The target is the KH type-2 domain of small ribosomal subunit protein uS3 from Treponema pallidum.

Target sequence: IRSMIRSFPECKNADIAEVEIVRHPQRVTVVMHTARPGVVIGAKGVNIEKIGAEVQKRLNKKVQIKVKEIK

Starting nanobody binder, numbered sequentially along the chain: EVQLVESGGGLVQPGGSLRLSCAASGFNFLIWSMSWVRQAPGKGLEWIGRIDQDGDTKYNPSLQSLVTISRDNSKNTLYLQMNSLRAEDTATYYCARRHDDMPDFDYWGQGTTVTVSS

Predicted structure:
Amino acid sequence: IRSMIRSFPECKNADIAEVEIVRHPQRVTVVMHTARPGVVIGAKGVNIEKIGAEVQKRLNKKVQIKVKEIK
Amino acid sequence: EVQLVESGGGLVQPGGSLRLSCAASGFNFLIWSMSWVRQAPGKGLEWIGRIDQDGDTKYNPSLQSLVTISRDNSKNTLYLQMNSLRAEDTATYYCARRHDDMPDFDYWGQGTTVTVSS
Repeated sequence: IRSMIRSFPECKNADIAEVEIVRHPQRVTVVMHTARPGVVIGAKGVNIEKIGAEVQKRLNKKVQIKVKEIK
Repeated sequence: EVQLVESGGGLVQPGGSLRLSCAASGFNFLIWSMSWVRQAPGKGLEWIGRIDQDGDTKYNPSLQSLVTISRDNSKNTLYLQMNSLRAEDTATYYCARRHDDMPDFDYWGQGTTVTVSS
């Protein structure tokens, strides 16, 4: 899952420092630490929705995505 | 297609209570913070509050005692409970979507109108 997230072009350009995965009984939370949160999110949320859809498809679970800015 | 559809507005007496709903579709509700914003006739937009991905709320301090925001992620629905309504709470109420790291709301509902009048 971490390697899949890092393979998105949007994530390559965002300088992702860390990807945390937290598993809950009914969902998975992915926390992406990046210097460029706007690149991960994308215009009108297009990028982050795409990432979420692919992770949800692979895990067959609801996916919550958090983006944390690194200073 | 992202859609936000507010409902539950109407006429209510002063001191009354009302719960508004916002039905969300076309996006992953768990990714986004959701907010309520209102606009009284002839006035600018007034932020009411927001509820984040974890259910944590923040409110406009001037409204904090009168409103409660909640979300039901299983129904993709955002709620606004309003109590002790006054005539100055007459407004169109909008739900809006934003990511916490972004400054602006990117999608808005059409609004639902609340009229507080005796």

All structures and binding outcomes here are computer predictions, not measurements.

What does H99A do in the binder's CDR3? The starting design has no reliable placement on the target, so H99 has no known partners.

Result: The mutation is predicted to be harmful, and the starting design is kept. The alanine variant cannot be placed reliably either, so contacts do not explain the loss.

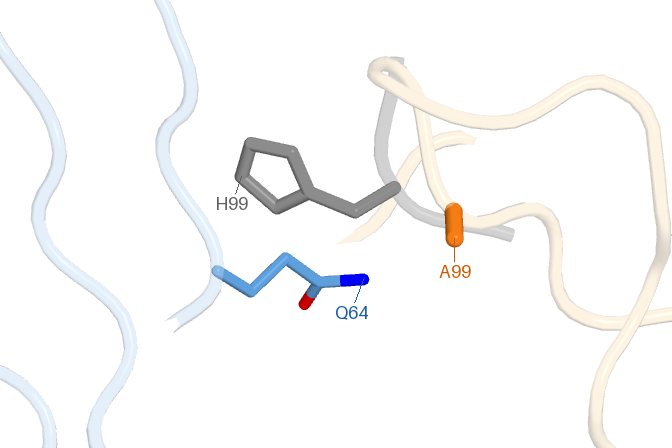
Binder mutation H99A near target Q64, with the old binder overlaid on the new pose, the old side chain gray, the new one orange and target residues blue. Only one of the repeated predictions is pictured each time, with dashes for its possible hydrogen bonds; a bond that most other predictions lack is treated as absent in the text.

How do N28D in CDR1 and Y107A in CDR3 fare together? Neither original residue has established contacts.

Result: The modelled interaction gets weaker, and both are dropped. The pose stays uncertain, and the added charge cannot be judged apart from the lost aromatic ring.

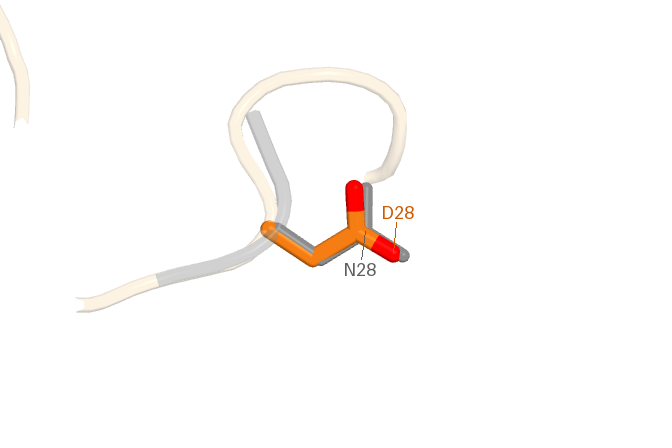
Binder mutation N28D, with the old binder overlaid on the new pose and no target residue near enough to draw.

What if Q53W puts a large aromatic side chain in CDR2, where the glutamine's partners are unknown?

Result: It is predicted to be deleterious and is not kept. No dependable pose emerges to suggest why.

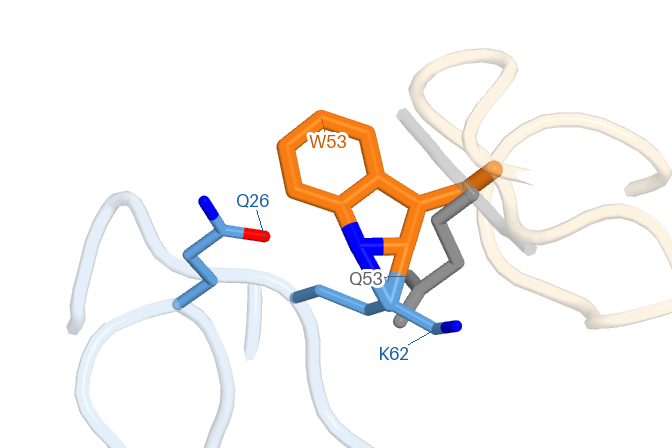
Binder mutation Q53W near target Q26 and K62, with the old binder overlaid on the new pose.

What comes of pairing F27Y in CDR1 with D106N in CDR3? Contacts for both old residues are undetermined.

Result: The pair is predicted to be neutral, so the starting design stays. Binder Y27 grazes target E49 and binder N106 rests against target K44, apparently without net benefit.

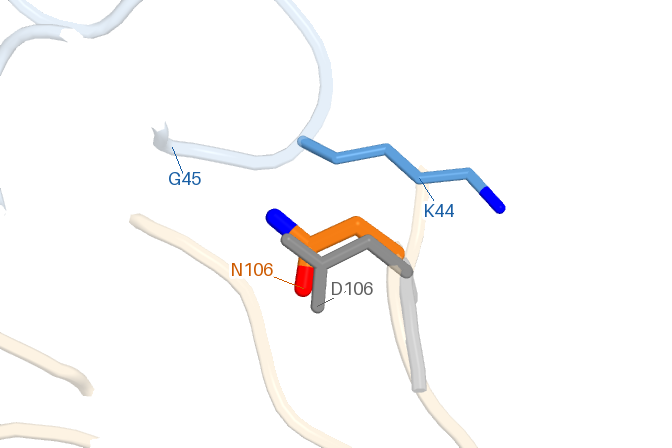
Binder mutation D106N with target K44 and G45.

How does the design respond to I31L in CDR1 plus M102T in CDR3? Neither hydrophobic residue has a defined partner beforehand.

Result: These mutations are predicted to be harmful and are left behind. Without a trustworthy pose, there is no structural explanation.

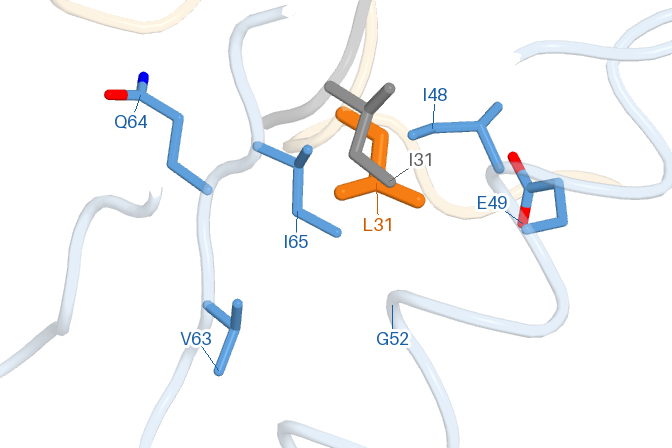
Binder mutation I31L with target residues including I48, E49 and I65.

What happens when W32E replaces a CDR1 tryptophan, its contacts unknown, with an acid?

Result: The modelled interaction weakens, and W32 stays. Losing a broad aromatic surface or adding a charge might be responsible, but the placement is too uncertain to tell.

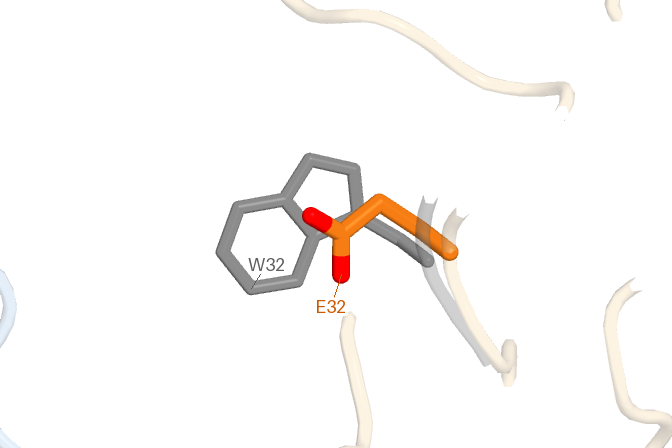
Binder mutation W32E, with the old binder overlaid on the new pose and no target residue within drawing range.

What about N28I in CDR1 with Q53T in CDR2? Both replace amide side chains that have no settled contacts.

Result: The pair is predicted to be beneficial, giving the best design so far. Binder I28 lies against target E49, G52, Q56 and V63, and its backbone hydrogen-bonds to E49. Binder T53 touches target Q64 and hydrogen-bonds to it through both backbone and side chain. Isoleucine plausibly fills the space over the target helix's small G52, while threonine offers a short polar group to the strand. Neither can be credited alone.

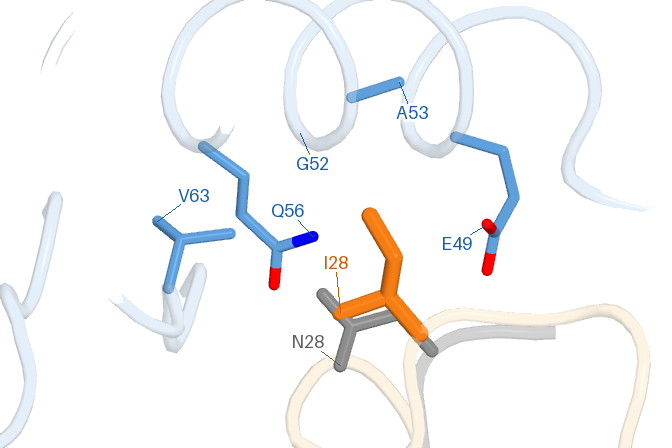
Binder mutation N28I with target E49, G52, A53, Q56 and V63.

What do D101F and Y107E do in this design's CDR3? Binder D101 only brushes target P37, I41 and V67, while binder Y107 leans on target K44.

Result: The modelled interaction gets stronger, and both mutations carry forward. Binder F101 meets target P37, I41, V67 and E69, while E107 has no persistent partner. Binder M102 and D106 now touch target K44, although binder R97 loses its hydrogen bond there and binder W32 leaves target I48. Removing an acid from beside a hydrophobic patch may help, but the two effects are not separated.

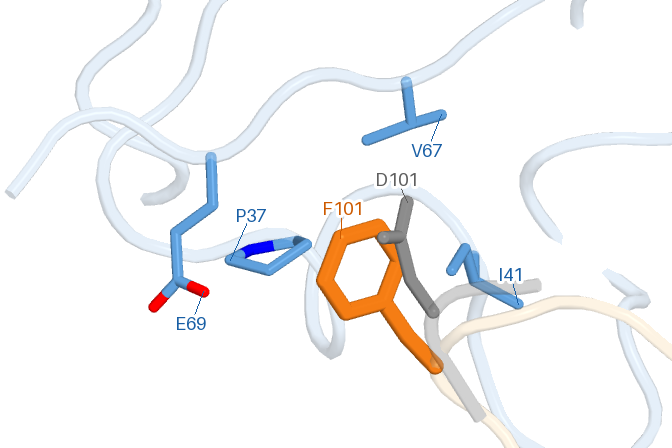
Binder mutation D101F with target P37, I41, V67 and E69.

How do H99Y and F101S compare with the best design so far? Binder H99 sits against target I41 and V67, which F101 also covers along with P37 and E69.

Result: Together they are predicted to be deleterious and are discarded. Binder Y99 keeps the histidine's partners, adds target I48 and hydrogen-bonds to the V67 backbone. Binder S101 hardly reaches target I41, and binder M102 leaves target K44. Tyrosine's bulk or serine's polarity could be the cost.

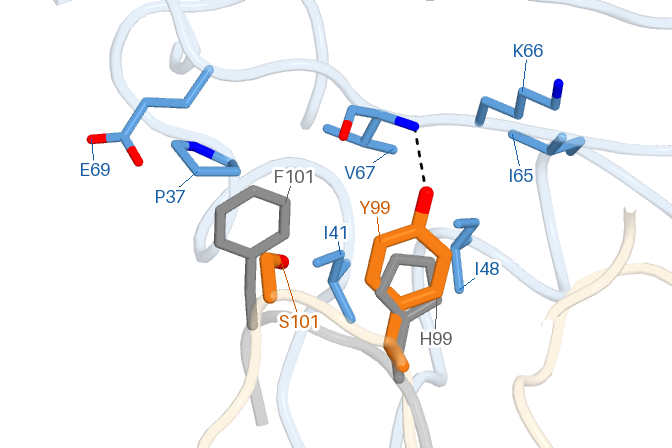
Binder mutations H99Y and F101S with target residues including P37, I41, I48 and V67.

What follows from I28N with M102G? Binder I28 contacts target E49, G52, A53, Q56 and V63, and binder M102 contacts target I41 and K44.

Result: The modelled interaction gets much weaker, and neither is kept. The binder loses its reliable pose. Both mutations remove nonpolar surface, and glycine may also loosen CDR3, so either could be responsible.

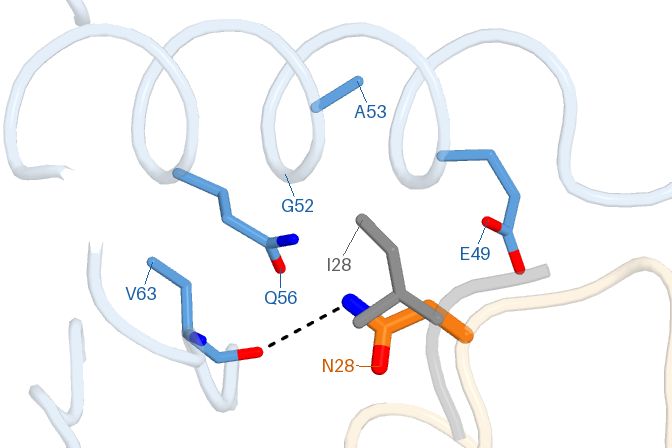
Binder mutation I28N with target E49, G52, A53, Q56 and V63.

What is the effect of L30Q in CDR1 with D106Y? Binder L30 rests on target Q64 and shares a backbone hydrogen bond with target I65, while binder D106 touches target K44.

Result: The combination is predicted to be harmful and is set aside. Binder Q30 hydrogen-bonds to target Q56 and the V63 backbone, and Y106 finds no lasting contact. Binder R97 gains a salt bridge to target E49, but binder D54 loses its hydrogen bond to target Q64. The new polar contacts seem not to repay those displaced.

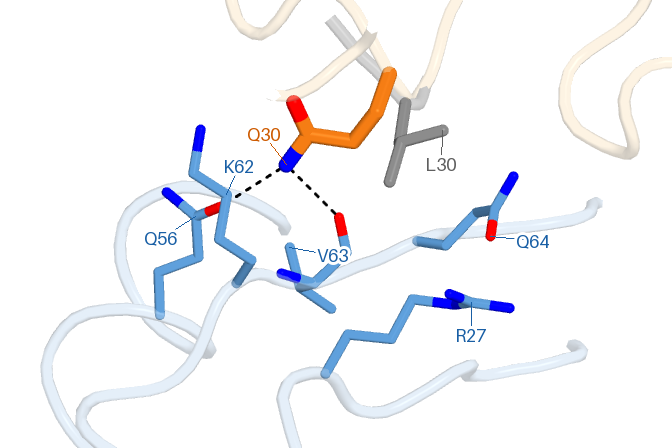
Binder mutation L30Q with target residues including Q56, V63 and Q64.

What if W32I and F101M swap two aromatic side chains for aliphatic ones? Binder W32 covers target G45 and hydrogen-bonds to target E49, while F101 lies on the target patch around I41.

Result: This is predicted to be strongly deleterious, leaving the best design so far unchanged. No convincing pose remains. Isoleucine cannot supply tryptophan's flat ring or side-chain hydrogen bond, which may matter, though F101M could contribute.

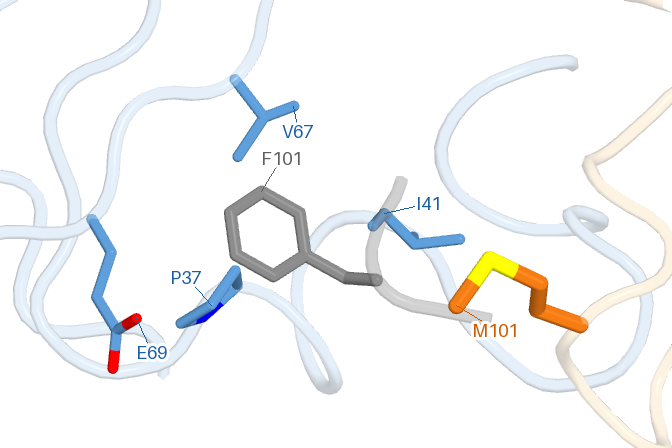
Binder mutation F101M, overlaid on the earlier design's pose, with target P37, I41, V67 and E69.

How does the binder take two positive charges, L30K and D106R? The old residues touch target Q64 and K44, respectively.

Result: The modelled interaction becomes far weaker, and both are rejected. New contacts cannot be assigned. Arginine might repel target K44, and lysine might disturb the leucine's fit along the target strand.

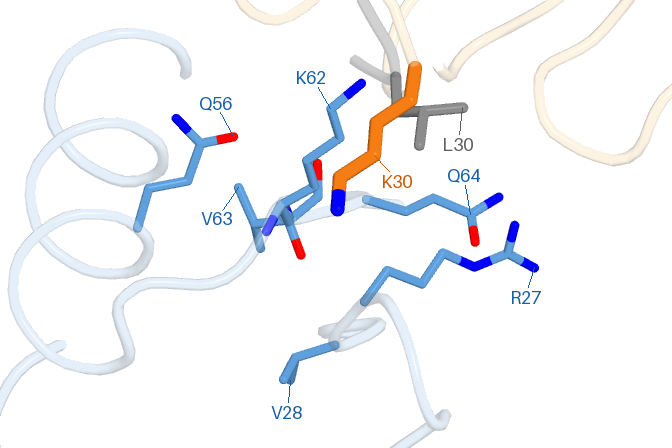
Binder mutation L30K, overlaid on the earlier design's pose, with target residues including R27, K62 and Q64.

What does L30E do alone? It replaces the binder leucine that lies against target Q64 and pairs its backbone with target I65.

Result: It is predicted to be very harmful, so L30 stays. The pose again becomes unreliable. Designs with glutamine, lysine and glutamate here all fare worse, suggesting a need for nonpolar packing, although only glutamate is tested alone.

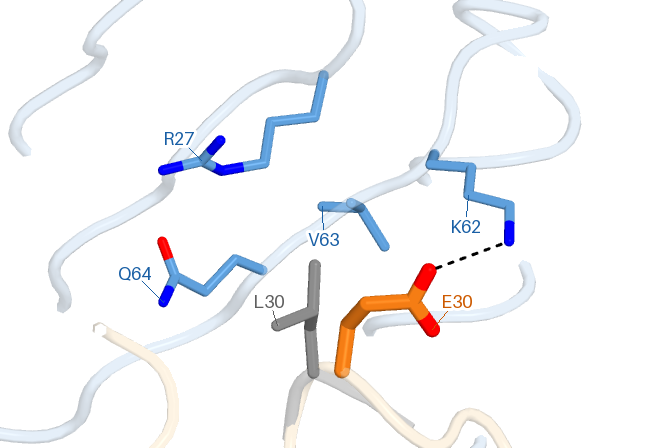
Binder mutation L30E with target R27, K62, V63 and Q64.

What happens with F101A plus D106E? Binder F101 contacts target P37, I41, V67 and E69, and binder D106 sits against target K44.

Result: The pair is predicted to be neutral and is not adopted. Binder A101 just skims target P37 and I41, and E106 holds no stable contact. Binder R97 forms a salt bridge with target E49, and binder F105 replaces M102 against target K44. Gains and losses may cancel.

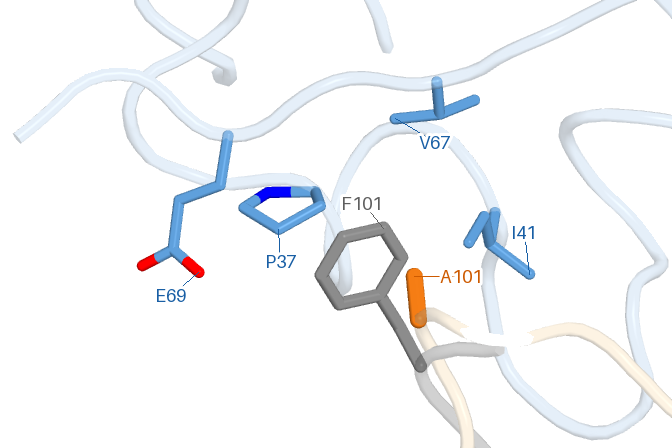
Binder mutation F101A with target P37, I41, V67 and E69.

What does F101A do with D106 left in place? The same binder ring is removed from target P37, I41, V67 and E69.

Result: The mutation is predicted to be helpful and is kept. Binder A101 touches target V67. Binder W32 and H99 gain contact with target I48, and binder R97 regains its hydrogen bond to the target K44 backbone, though binder I28 leaves target A53 and binder M102 leaves K44. A small nonpolar residue may let its neighbours settle closer. The previous design differs only by D106E, so the longer acid appears to erase this gain.

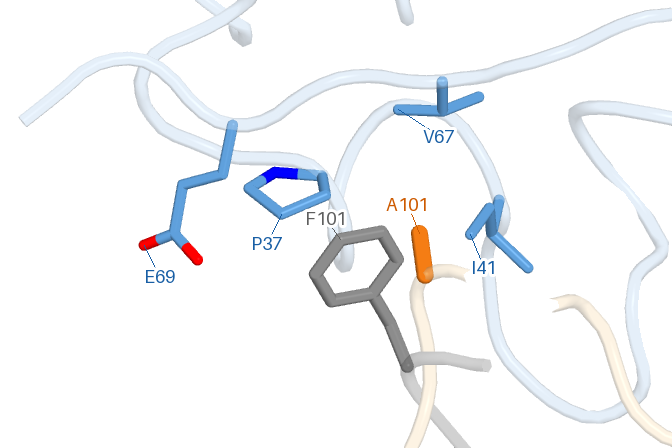
Binder mutation F101A beside target P37, I41, V67 and E69.

The best design overall carries N28I, Q53T, D101A and Y107E. Its predicted interaction is far stronger than the starting design's, and its interface is modelled with moderate confidence.

Final sequence: EVQLVESGGGLVQPGGSLRLSCAASGFIFLIWSMSWVRQAPGKGLEWIGRIDTDGDTKYNPSLQSLVTISRDNSKNTLYLQMNSLRAEDTATYYCARRHDAMPDFDEWGQGTTVTVSS

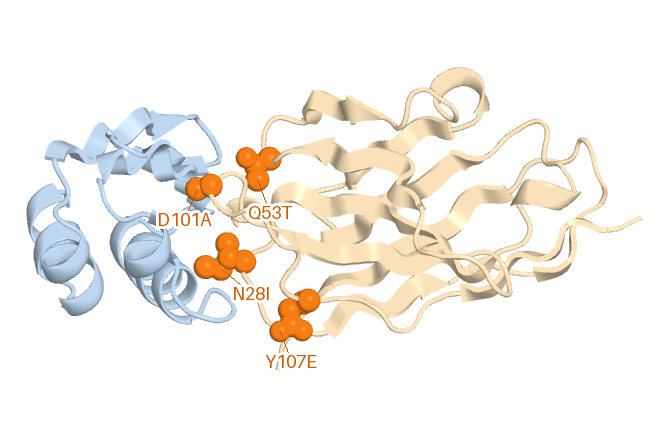
The final complex, with the target pale blue, the binder pale orange and side chains that differ from the start as orange spheres.

The predictions favor a binder with a hydrophobic CDR1 spanning the target's helix and strand. Binder I28 lies over target G52 and V63, L30 against target Q64, and I31 against target I48 and I65. Binder W32 supplies a ring over target G45 and I48 and a hydrogen bond to target E49. CDR2 is polar: binder T53 and D54 hydrogen-bond to target Q64, and D54 forms a salt bridge with target K66.

In CDR3, the favored arrangement puts binder H99 and M102 against the hydrophobic surface around target I41, with alanine preferred to phenylalanine at binder position 101. Target K44 receives a backbone hydrogen bond from binder R97, packing from the short acid D106 and a salt bridge from E107.

The predictions argue against glutamate at binder positions 30, 32 and 106, tryptophan at 53 and alanine at 99. Polar replacements for binder I28 and smaller ones for M102 also look unfavorable, though that evidence comes only from paired mutations.